# Fitting a nanobody to a cysteine methyltransferase

The site on this cysteine methyltransferase from the Microgenomates group posed a mixed chemical problem. Its helices and loops presented aromatic rings alongside positively charged and polar side chains, so a binder had to cover greasy surfaces while accommodating groups that prefer water. All structures and outcomes here were computed rather than measured, and every effect on binding is a prediction.

Target sequence: MDKSGCPRYHSKRNEFFRQVYRVVTQIPRGKVITYGAVAKALGTRNSRLVGWALHGNKNLKVPCHRVVFKDGGLAPHYVFGGEKEQRKRLEKEGIKFIDGKVDLKKYSWQPDQSRS

Starting nanobody: QVQLVESGGGLVQAGGSLRLSCAASGRISSTDIMGWYRQAPGKQRELVAAIIDDQFAEYGDFVKGRFTISRGNAKNTVYLQMNSLSVEDTAVYYCAAGRLPLSTNVDLAPSAMDYWGQGTQVTVSS

Predicted starting complex, target first:
């Protein structure tokens, strides 16, 4: 319950967003994950919730640029500068593109499954 | 493909309560946002409350805990419980539904909604 005594209807969203950022922060430089894979790691089938969380992120240390579509495509509205900026950041990390898309066979990463 | 029908509007005295209902039909499983917007004469349509993914509720700043959005047992009905009404709450209230975009924040602006009801009038007398 927050200081105002109001129901904590925003705290559930904020907790979910923090969980998304934790997963995304684990993605190594030079690797990517899909929105769907992040969603699955958090127990949801709604990958659009991941997009919602990442677009709300203002912390440049969270590597949101490493999250891509299921076909390897980039976000047209990537929060820090659109598709061009997302591509620039991934290329700086050594990721190569085939027809504008990341090769998921080569660059995909999955979260550590050691947690219970 | 989604049809939305509002009910429950009417005239109420300030300090009173109303409960709005929205019945959805069609392919409602293709939406992950359902909620309520309002438009007073001469003003822009604004968010009142929305349910996202059947679990997250968002409210307009003016609500200040007075309204509660909820969903019925089936996913085809959405309710807005409005308490402590004031004359500033007088507006046409619209049910709306949409889908979160995959890679952008829509901050629940009216332009982000794909389907709209015809609206129900709420009038609060002093």
């Amino acid at each position: 319950m927050d200081k105002s005594g109001c129901p904590r209807y925003h705290s559930k969203r904020n907790e979910f967003f923090r969980q998304v950022y934790r997963v995304v922060t684990q993605i190594p430089r030079g690797k990517v994950i899909t929105y769907g894979a992040v969603a699955k790691a958090l127990g949801t089938r709604n990958s659009r919730l991941v997009g919602w969380a990442l677009h709300g992120n203002k912390n440049l240390k969270v590597p949101c640029h490493r999250v891509v579509f299921k076909d390897g495509g980039l976000a047209p509205h990537y929060v820090f500068g659109g598709e061009k900026e997302q591509r620039k950041r991934l290329e700086k990390e050594g990721i190569k593109f085939i027809d504008g898309k990341v090769d998921l066979k080569k660059y995909s990463w999955q979260p550590d499954q050691s947690r219970s | 493909q989604v049809q939305l029908v509002e009910s429950g509007g009417g005239l109420v005295q300030a300090g009173g309560s109303l409960r709005l209902s929205c019945a959805a039909s069609g392919r409602i499983s293709s939406t992950d946002i359902m909620g309520w917007y309002r438009q007073a004469p001469g003003k822009q349509r604004e968010l009142v409350a929305a349910i996202i993914d059947d679990q997250f509720a968002e409210y307009g700043d003016f609500v200040k805990g007075r309204f509660t959005i909820s969903r019925g047992n089936a996913k085809n009905t959405v309710y807005l419980q409005m308490n402590s009404l004031s004359v500033e709450d007088t507006a046409v209230y619209y049910c709306a539904a949409g889908r979160l975009p995959l890679s952008t924040n829509v901050d629940l602006a009216p332009s982000a909604m794909d389907y709209w009801g015809q609206g129900t009038q709420v009038t609060v007398s002093s």

Residues are numbered sequentially along each chain, not by an antibody convention. Every edit was made in the nanobody, and each mutant was compared with the parent sequence, meaning the best design up to that point.

## 1. Val106→Leu

Val106, in the binder's CDR3 loop, had no consistent contact with the target. With leucine there, the mutant ranked higher and became the parent sequence. Leu106 rested against target Trp52, while binder Ile52 lost contact with that ring. Leucine's extra carbon probably let it reach an aromatic surface that valine could not.

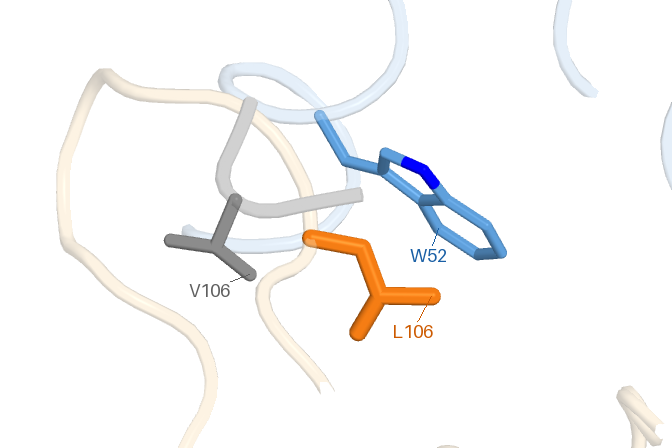
Val106→Leu beside target Trp52, with the old side chain in gray, the new one in orange and the target in blue. Dashes in these pictures mark polar contacts in a single prediction; the text goes by what most predictions agree on, which may be fewer bonds.

## 2. Pro101→Ala

Pro101 in CDR3 only grazed target Arg48. The alanine mutant came out behind in the prediction. Ala101 grazed the same arginine, binder Ile52 regained target Trp52, and binder Leu102 added contacts with target Tyr35 and Ser47. Those gains did not explain the decline, but proline restricts the backbone and may have helped shape the loop.

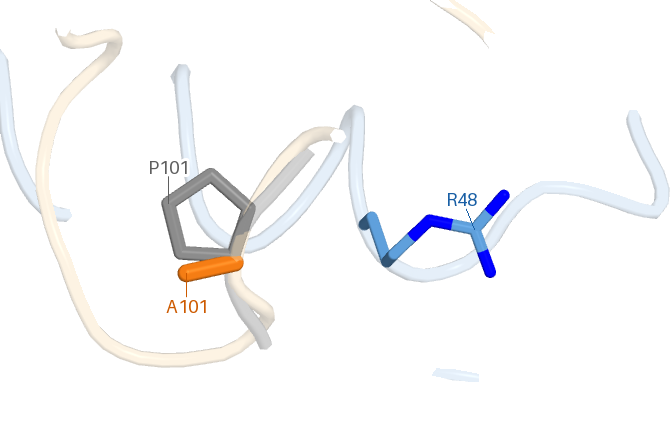
Pro101→Ala next to target Arg48.

## 3. Ala57→Arg

Ala57 in CDR2 lay against target Tyr9. Arginine made the nanobody less likely to bind, by the model. Arg57 made only glancing contact with the tyrosine, although binder Ile52 returned to target Trp52. A long, positive side chain may have been ill suited to a target helix that already carried Lys12 and Arg13.

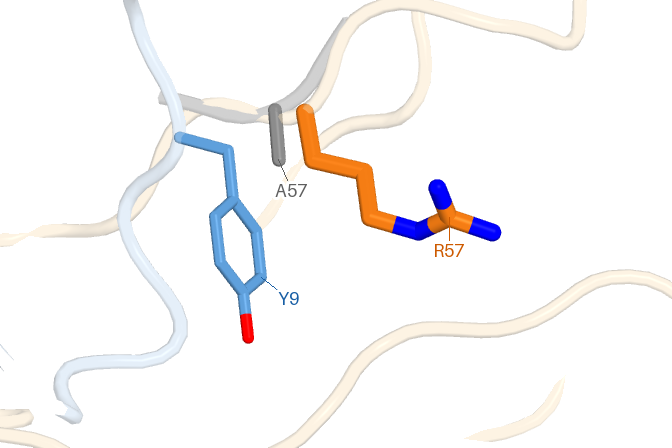
Ala57→Arg with target Tyr9.

## 4. Thr104→His + Asn105→Leu

In CDR3, Thr104 touched target His77 and Asn105 touched target His55. The modelled interface deteriorated when both were replaced. Each new side chain kept its predecessor's partner, and binder Ile52 again met target Trp52. Added bulk at 104 or the missing amide at 105 could have been responsible, but this mutant could not separate them.

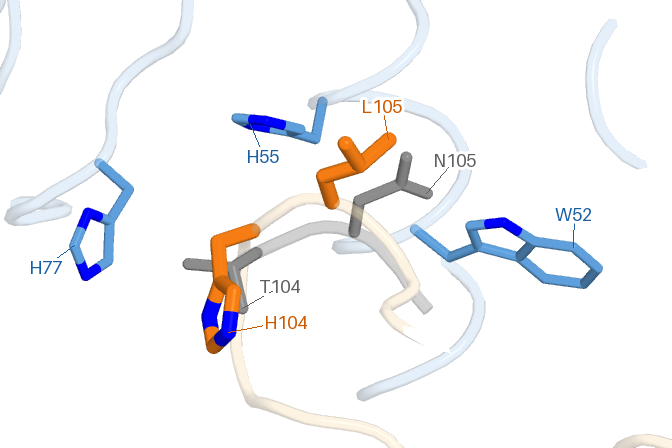
Thr104→His + Asn105→Leu among target Trp52, His55 and His77.

## 5. Asn105→Gln

Asn105, which leaned on target His55, was lengthened by one methylene group. This mutant ranked lower. Gln105 still met the histidine, and binder Ile52 regained target Trp52, but binder Gln55 lost target Lys12. Since glutamine retains the amide, the placement of that group may have mattered.

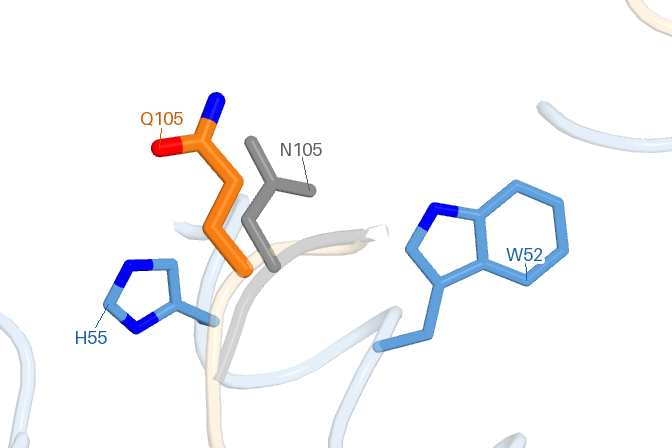
Asn105→Gln near target Trp52 and His55.

## 6. Asp53→Met + Arg99→Asp

Asp53 in CDR2 hydrogen-bonded to target Asn46 and also touched target Leu49. Arg99 in CDR3 lay against target Arg48 despite their like charges. The double mutant came out far behind in the prediction. It could not be placed reliably on the target, so its contacts were unknown. Losing the hydrogen bond may have outweighed any relief of charge repulsion, though neither edit was tested alone.

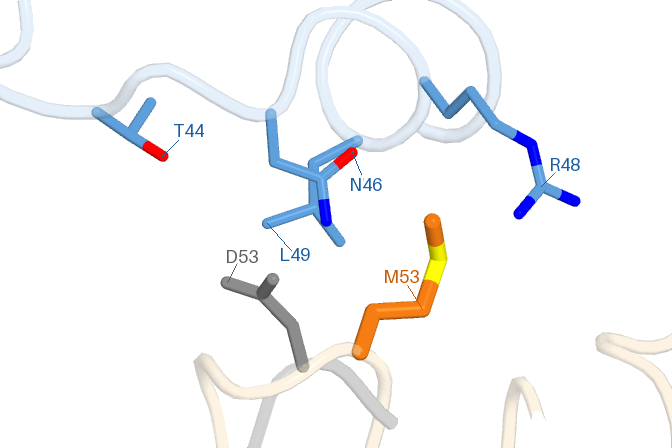
Asp53→Met with target Thr44, Asn46, Arg48 and Leu49.

## 7. Leu100→Gly

Leu100 in CDR3 nestled against target Arg48 and Leu49, and its backbone hydrogen-bonded to that arginine. By the model, the glycine mutant was far less likely to bind. No dependable arrangement of the complex emerged. Glycine can make the same backbone bond in principle, so the likely costs were lost hydrophobic packing and a looser loop.

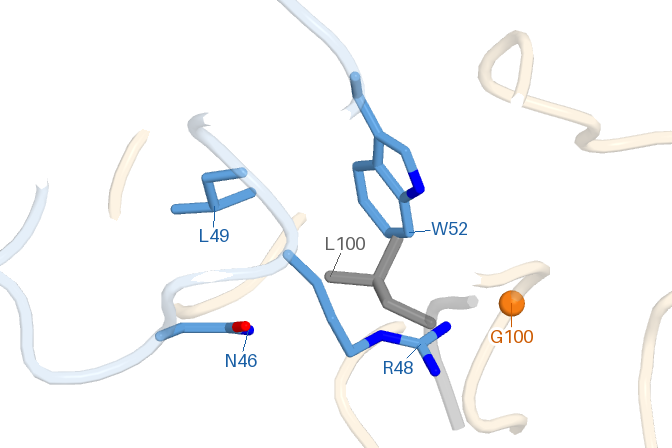
Leu100→Gly amid target Asn46, Arg48, Leu49 and Trp52.

## 8. Leu102→Asp

Leu102 in CDR3 contacted target Arg48 and Phe69. With aspartate in its place, the design ranked lower. Asp102 formed a salt bridge with the arginine, but the phenylalanine contact vanished and the nanobody shifted. Binder Asp53 gained a hydrogen bond to target Thr44, binder Gln55 traded target Lys12 for Phe16 and the Gly43 backbone, and binder Arg99 left target Arg48. The new charge pair apparently did not repay the loss of nonpolar packing.

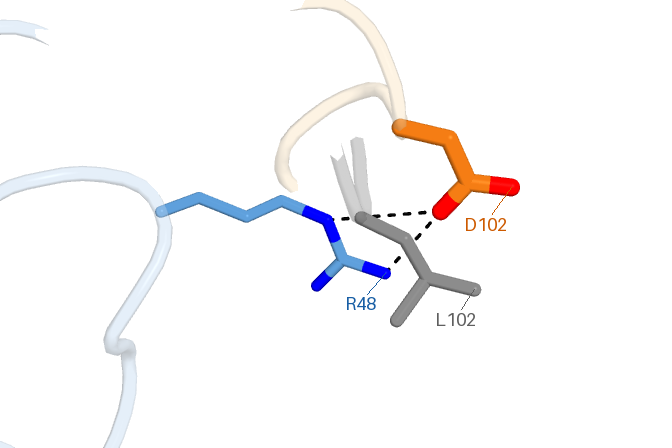
Leu102→Asp beside target Arg48, with the old binder superimposed on the new pose.

## 9. Thr104→Gly

Thr104 in CDR3 sat against target His77. The modelled interface improved when its side chain was removed, and Gly104 joined Leu106 in the parent sequence. The glycine lightly brushed target Gly51, Trp52, His55 and His77, while binder Gly65 gained a backbone-to-backbone hydrogen bond with target Ser4. A small, flexible residue probably let the loop settle more comfortably against the target helix.

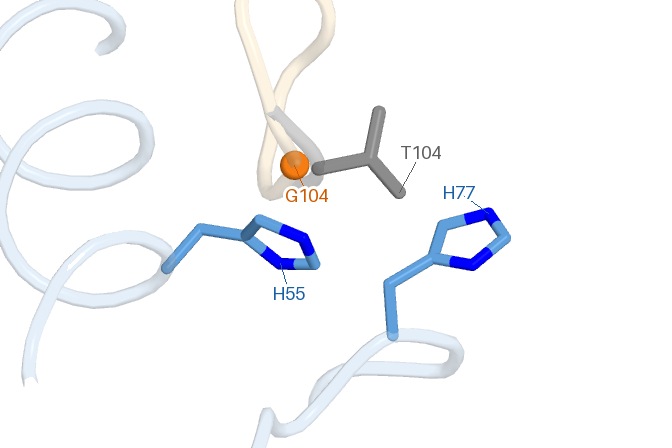
Thr104→Gly near target His55 and His77.

## 10. Gln55→Glu

Gln55 in CDR2 rested on target Lys12. The glutamate mutant came out about level in the prediction and was not kept. Glu55 held that contact and added a salt bridge to the lysine, while binder Tyr59 and Gly65 lost their contacts with target Ser4. These changes may have cancelled, or the charge pair may have offered little over interacting with water.

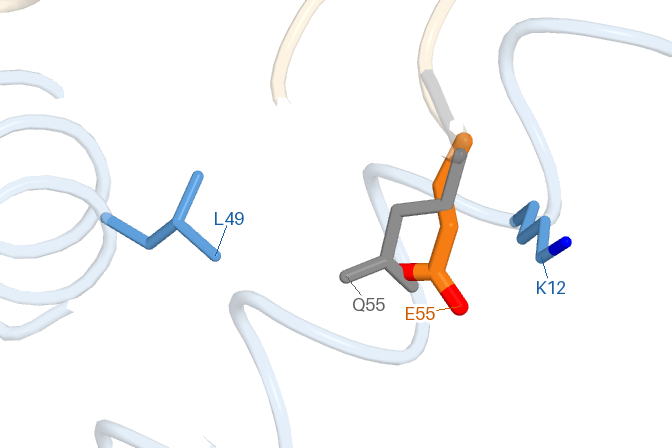
Gln55→Glu with target Lys12 and Leu49.

## 11. Ala57→Thr + Ser103→Gly

Ala57 in CDR2 touched target Tyr9, and Ser103 in CDR3 lay against target Tyr35 and Phe69. This pair of edits came out ahead in the prediction, and both entered the parent sequence.

Thr57 only skimmed target Tyr9 and His10, as Gly103 did target Tyr35, Gly51, Phe69, Ala75 and His77. Target Trp52 regained binder Ile52 and formed a backbone-to-backbone hydrogen bond with binder Gly104, while binder Tyr59 and Gly65 let go of target Ser4. Adjacent glycines may have let CDR3 approach the helix more closely, but neither edit could be credited alone.

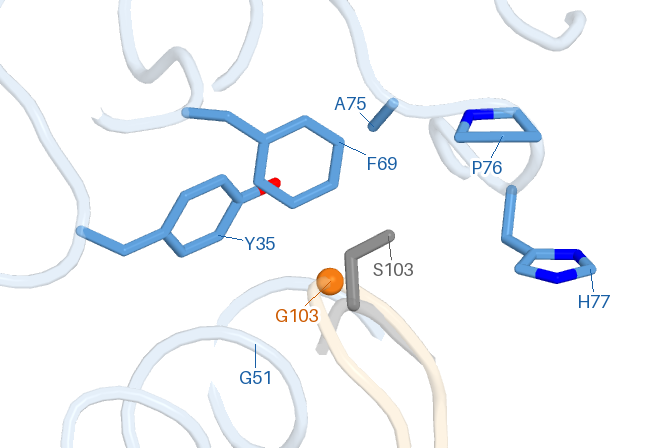
Ser103→Gly among target Tyr35, Gly51, Phe69, Ala75, Pro76 and His77.

## 12. Gln55→Glu + Asn105→Glu

Binder Gln55 contacted target Lys12, and binder Asn105 contacted target His55. With glutamate at both positions, the mutant ranked lower. Both contacts survived, but no salt bridge appeared, and binder Gly104 lost its backbone bond to target Trp52. The edit at 105 was the likelier cause, since Gln55→Glu alone had made little difference, albeit in an earlier parent sequence.

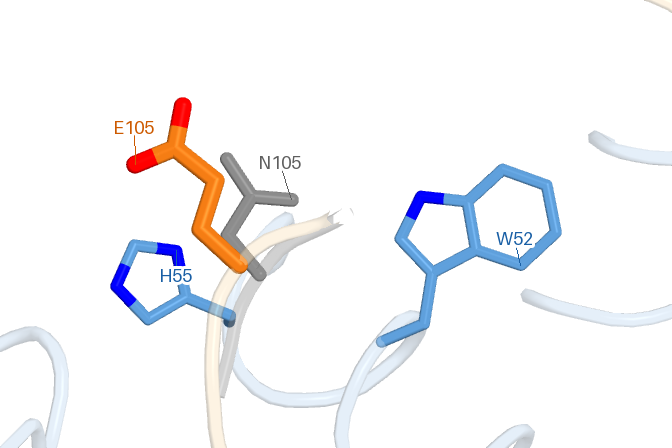
Asn105→Glu beside target Trp52 and His55.

## 13. Asp32→Asn

Asp32 in CDR1 hydrogen-bonded to target Asn46. Swapping its carboxylate for an amide made the modelled interface deteriorate sharply. Asn32 lacked the hydrogen bond and made only faint contact with target Asn46 and Arg48. The two side chains are nearly equal in size, so the position probably depended on a charged hydrogen-bond acceptor near this positive patch.

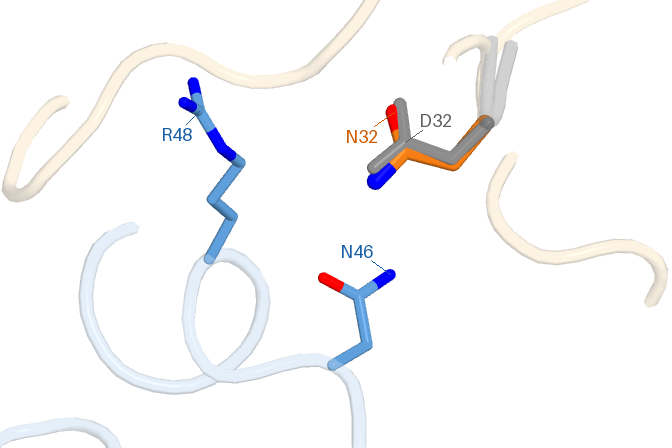
Asp32→Asn with target Asn46 and Arg48.

## 14. Leu106→Phe

Leu106 in CDR3 pressed against target Trp52. The phenylalanine mutant ranked far lower. Phe106 still touched the tryptophan, but binder Gly104 lost its backbone bond to that residue. Taken with the valine comparison, this suggested a narrow size preference: valine fell short, whereas a rigid ring may have pushed the loop out of position.

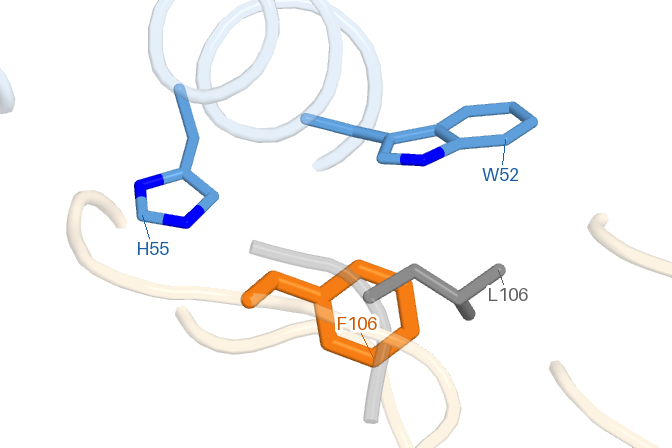
Leu106→Phe near target Trp52 and His55.

## 15. Asn105→Ser

Asn105 in CDR3 still lay against target His55. Serine left the nanobody less likely to bind, by the model. Ser105 kept the same partner, so the contacts offered no explanation. With both a shorter and a longer polar residue falling behind, asparagine's particular length and shape seemed to suit the position.

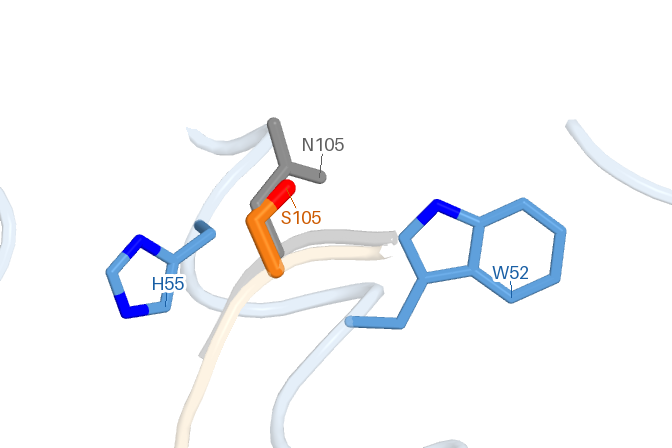
Asn105→Ser alongside target Trp52 and His55.

## The highest-ranked design

Mutant 11 was the best overall and came out far ahead of the starting nanobody in the prediction, with a confidently modelled interface. It carried Ala57→Thr + Ser103→Gly + Thr104→Gly + Val106→Leu.

Final sequence: QVQLVESGGGLVQAGGSLRLSCAASGRISSTDIMGWYRQAPGKQRELVAAIIDDQFTEYGDFVKGRFTISRGNAKNTVYLQMNSLSVEDTAVYYCAAGRLPLGGNLDLAPSAMDYWGQGTQVTVSS

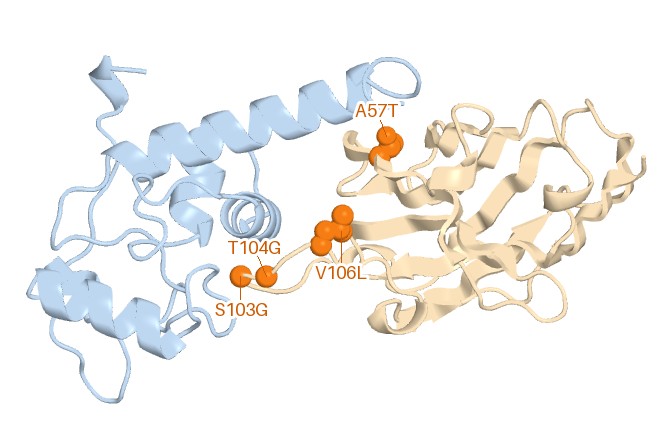
The whole final complex, with the target in pale blue, the binder in pale orange and the side chains that differ from the start as orange spheres.

## What this target wants from a binder

Around target Asn46 and Arg48, the predictions favored hydrogen bonding combined with nonpolar packing: aspartate at binder position 32, leucines at 100 and 102, and proline between them. Binder Asp53 and Arg99 also engaged this patch, though they were tested only together. Binder Phe56 spanned target Lys12, Arg13, Phe16, Leu49 and Trp52, and binder Glu58 paired with target Arg13, but neither was varied.

Near target Trp52 and His55, the predictions favored a closely fitting CDR3, with glycine at 104, asparagine at 105 and a medium-sized aliphatic leucine at 106. Binder Gly103 and Thr57 were favored as a pair.

The predictions disfavored neutralizing binder position 32, stripping the side chain from 100, replacing the asparagine at 105, or placing arginine at 57 or phenylalanine at 106. Despite the site's positive charge, new salt bridges from binder positions 55 and 102 brought no predicted gain.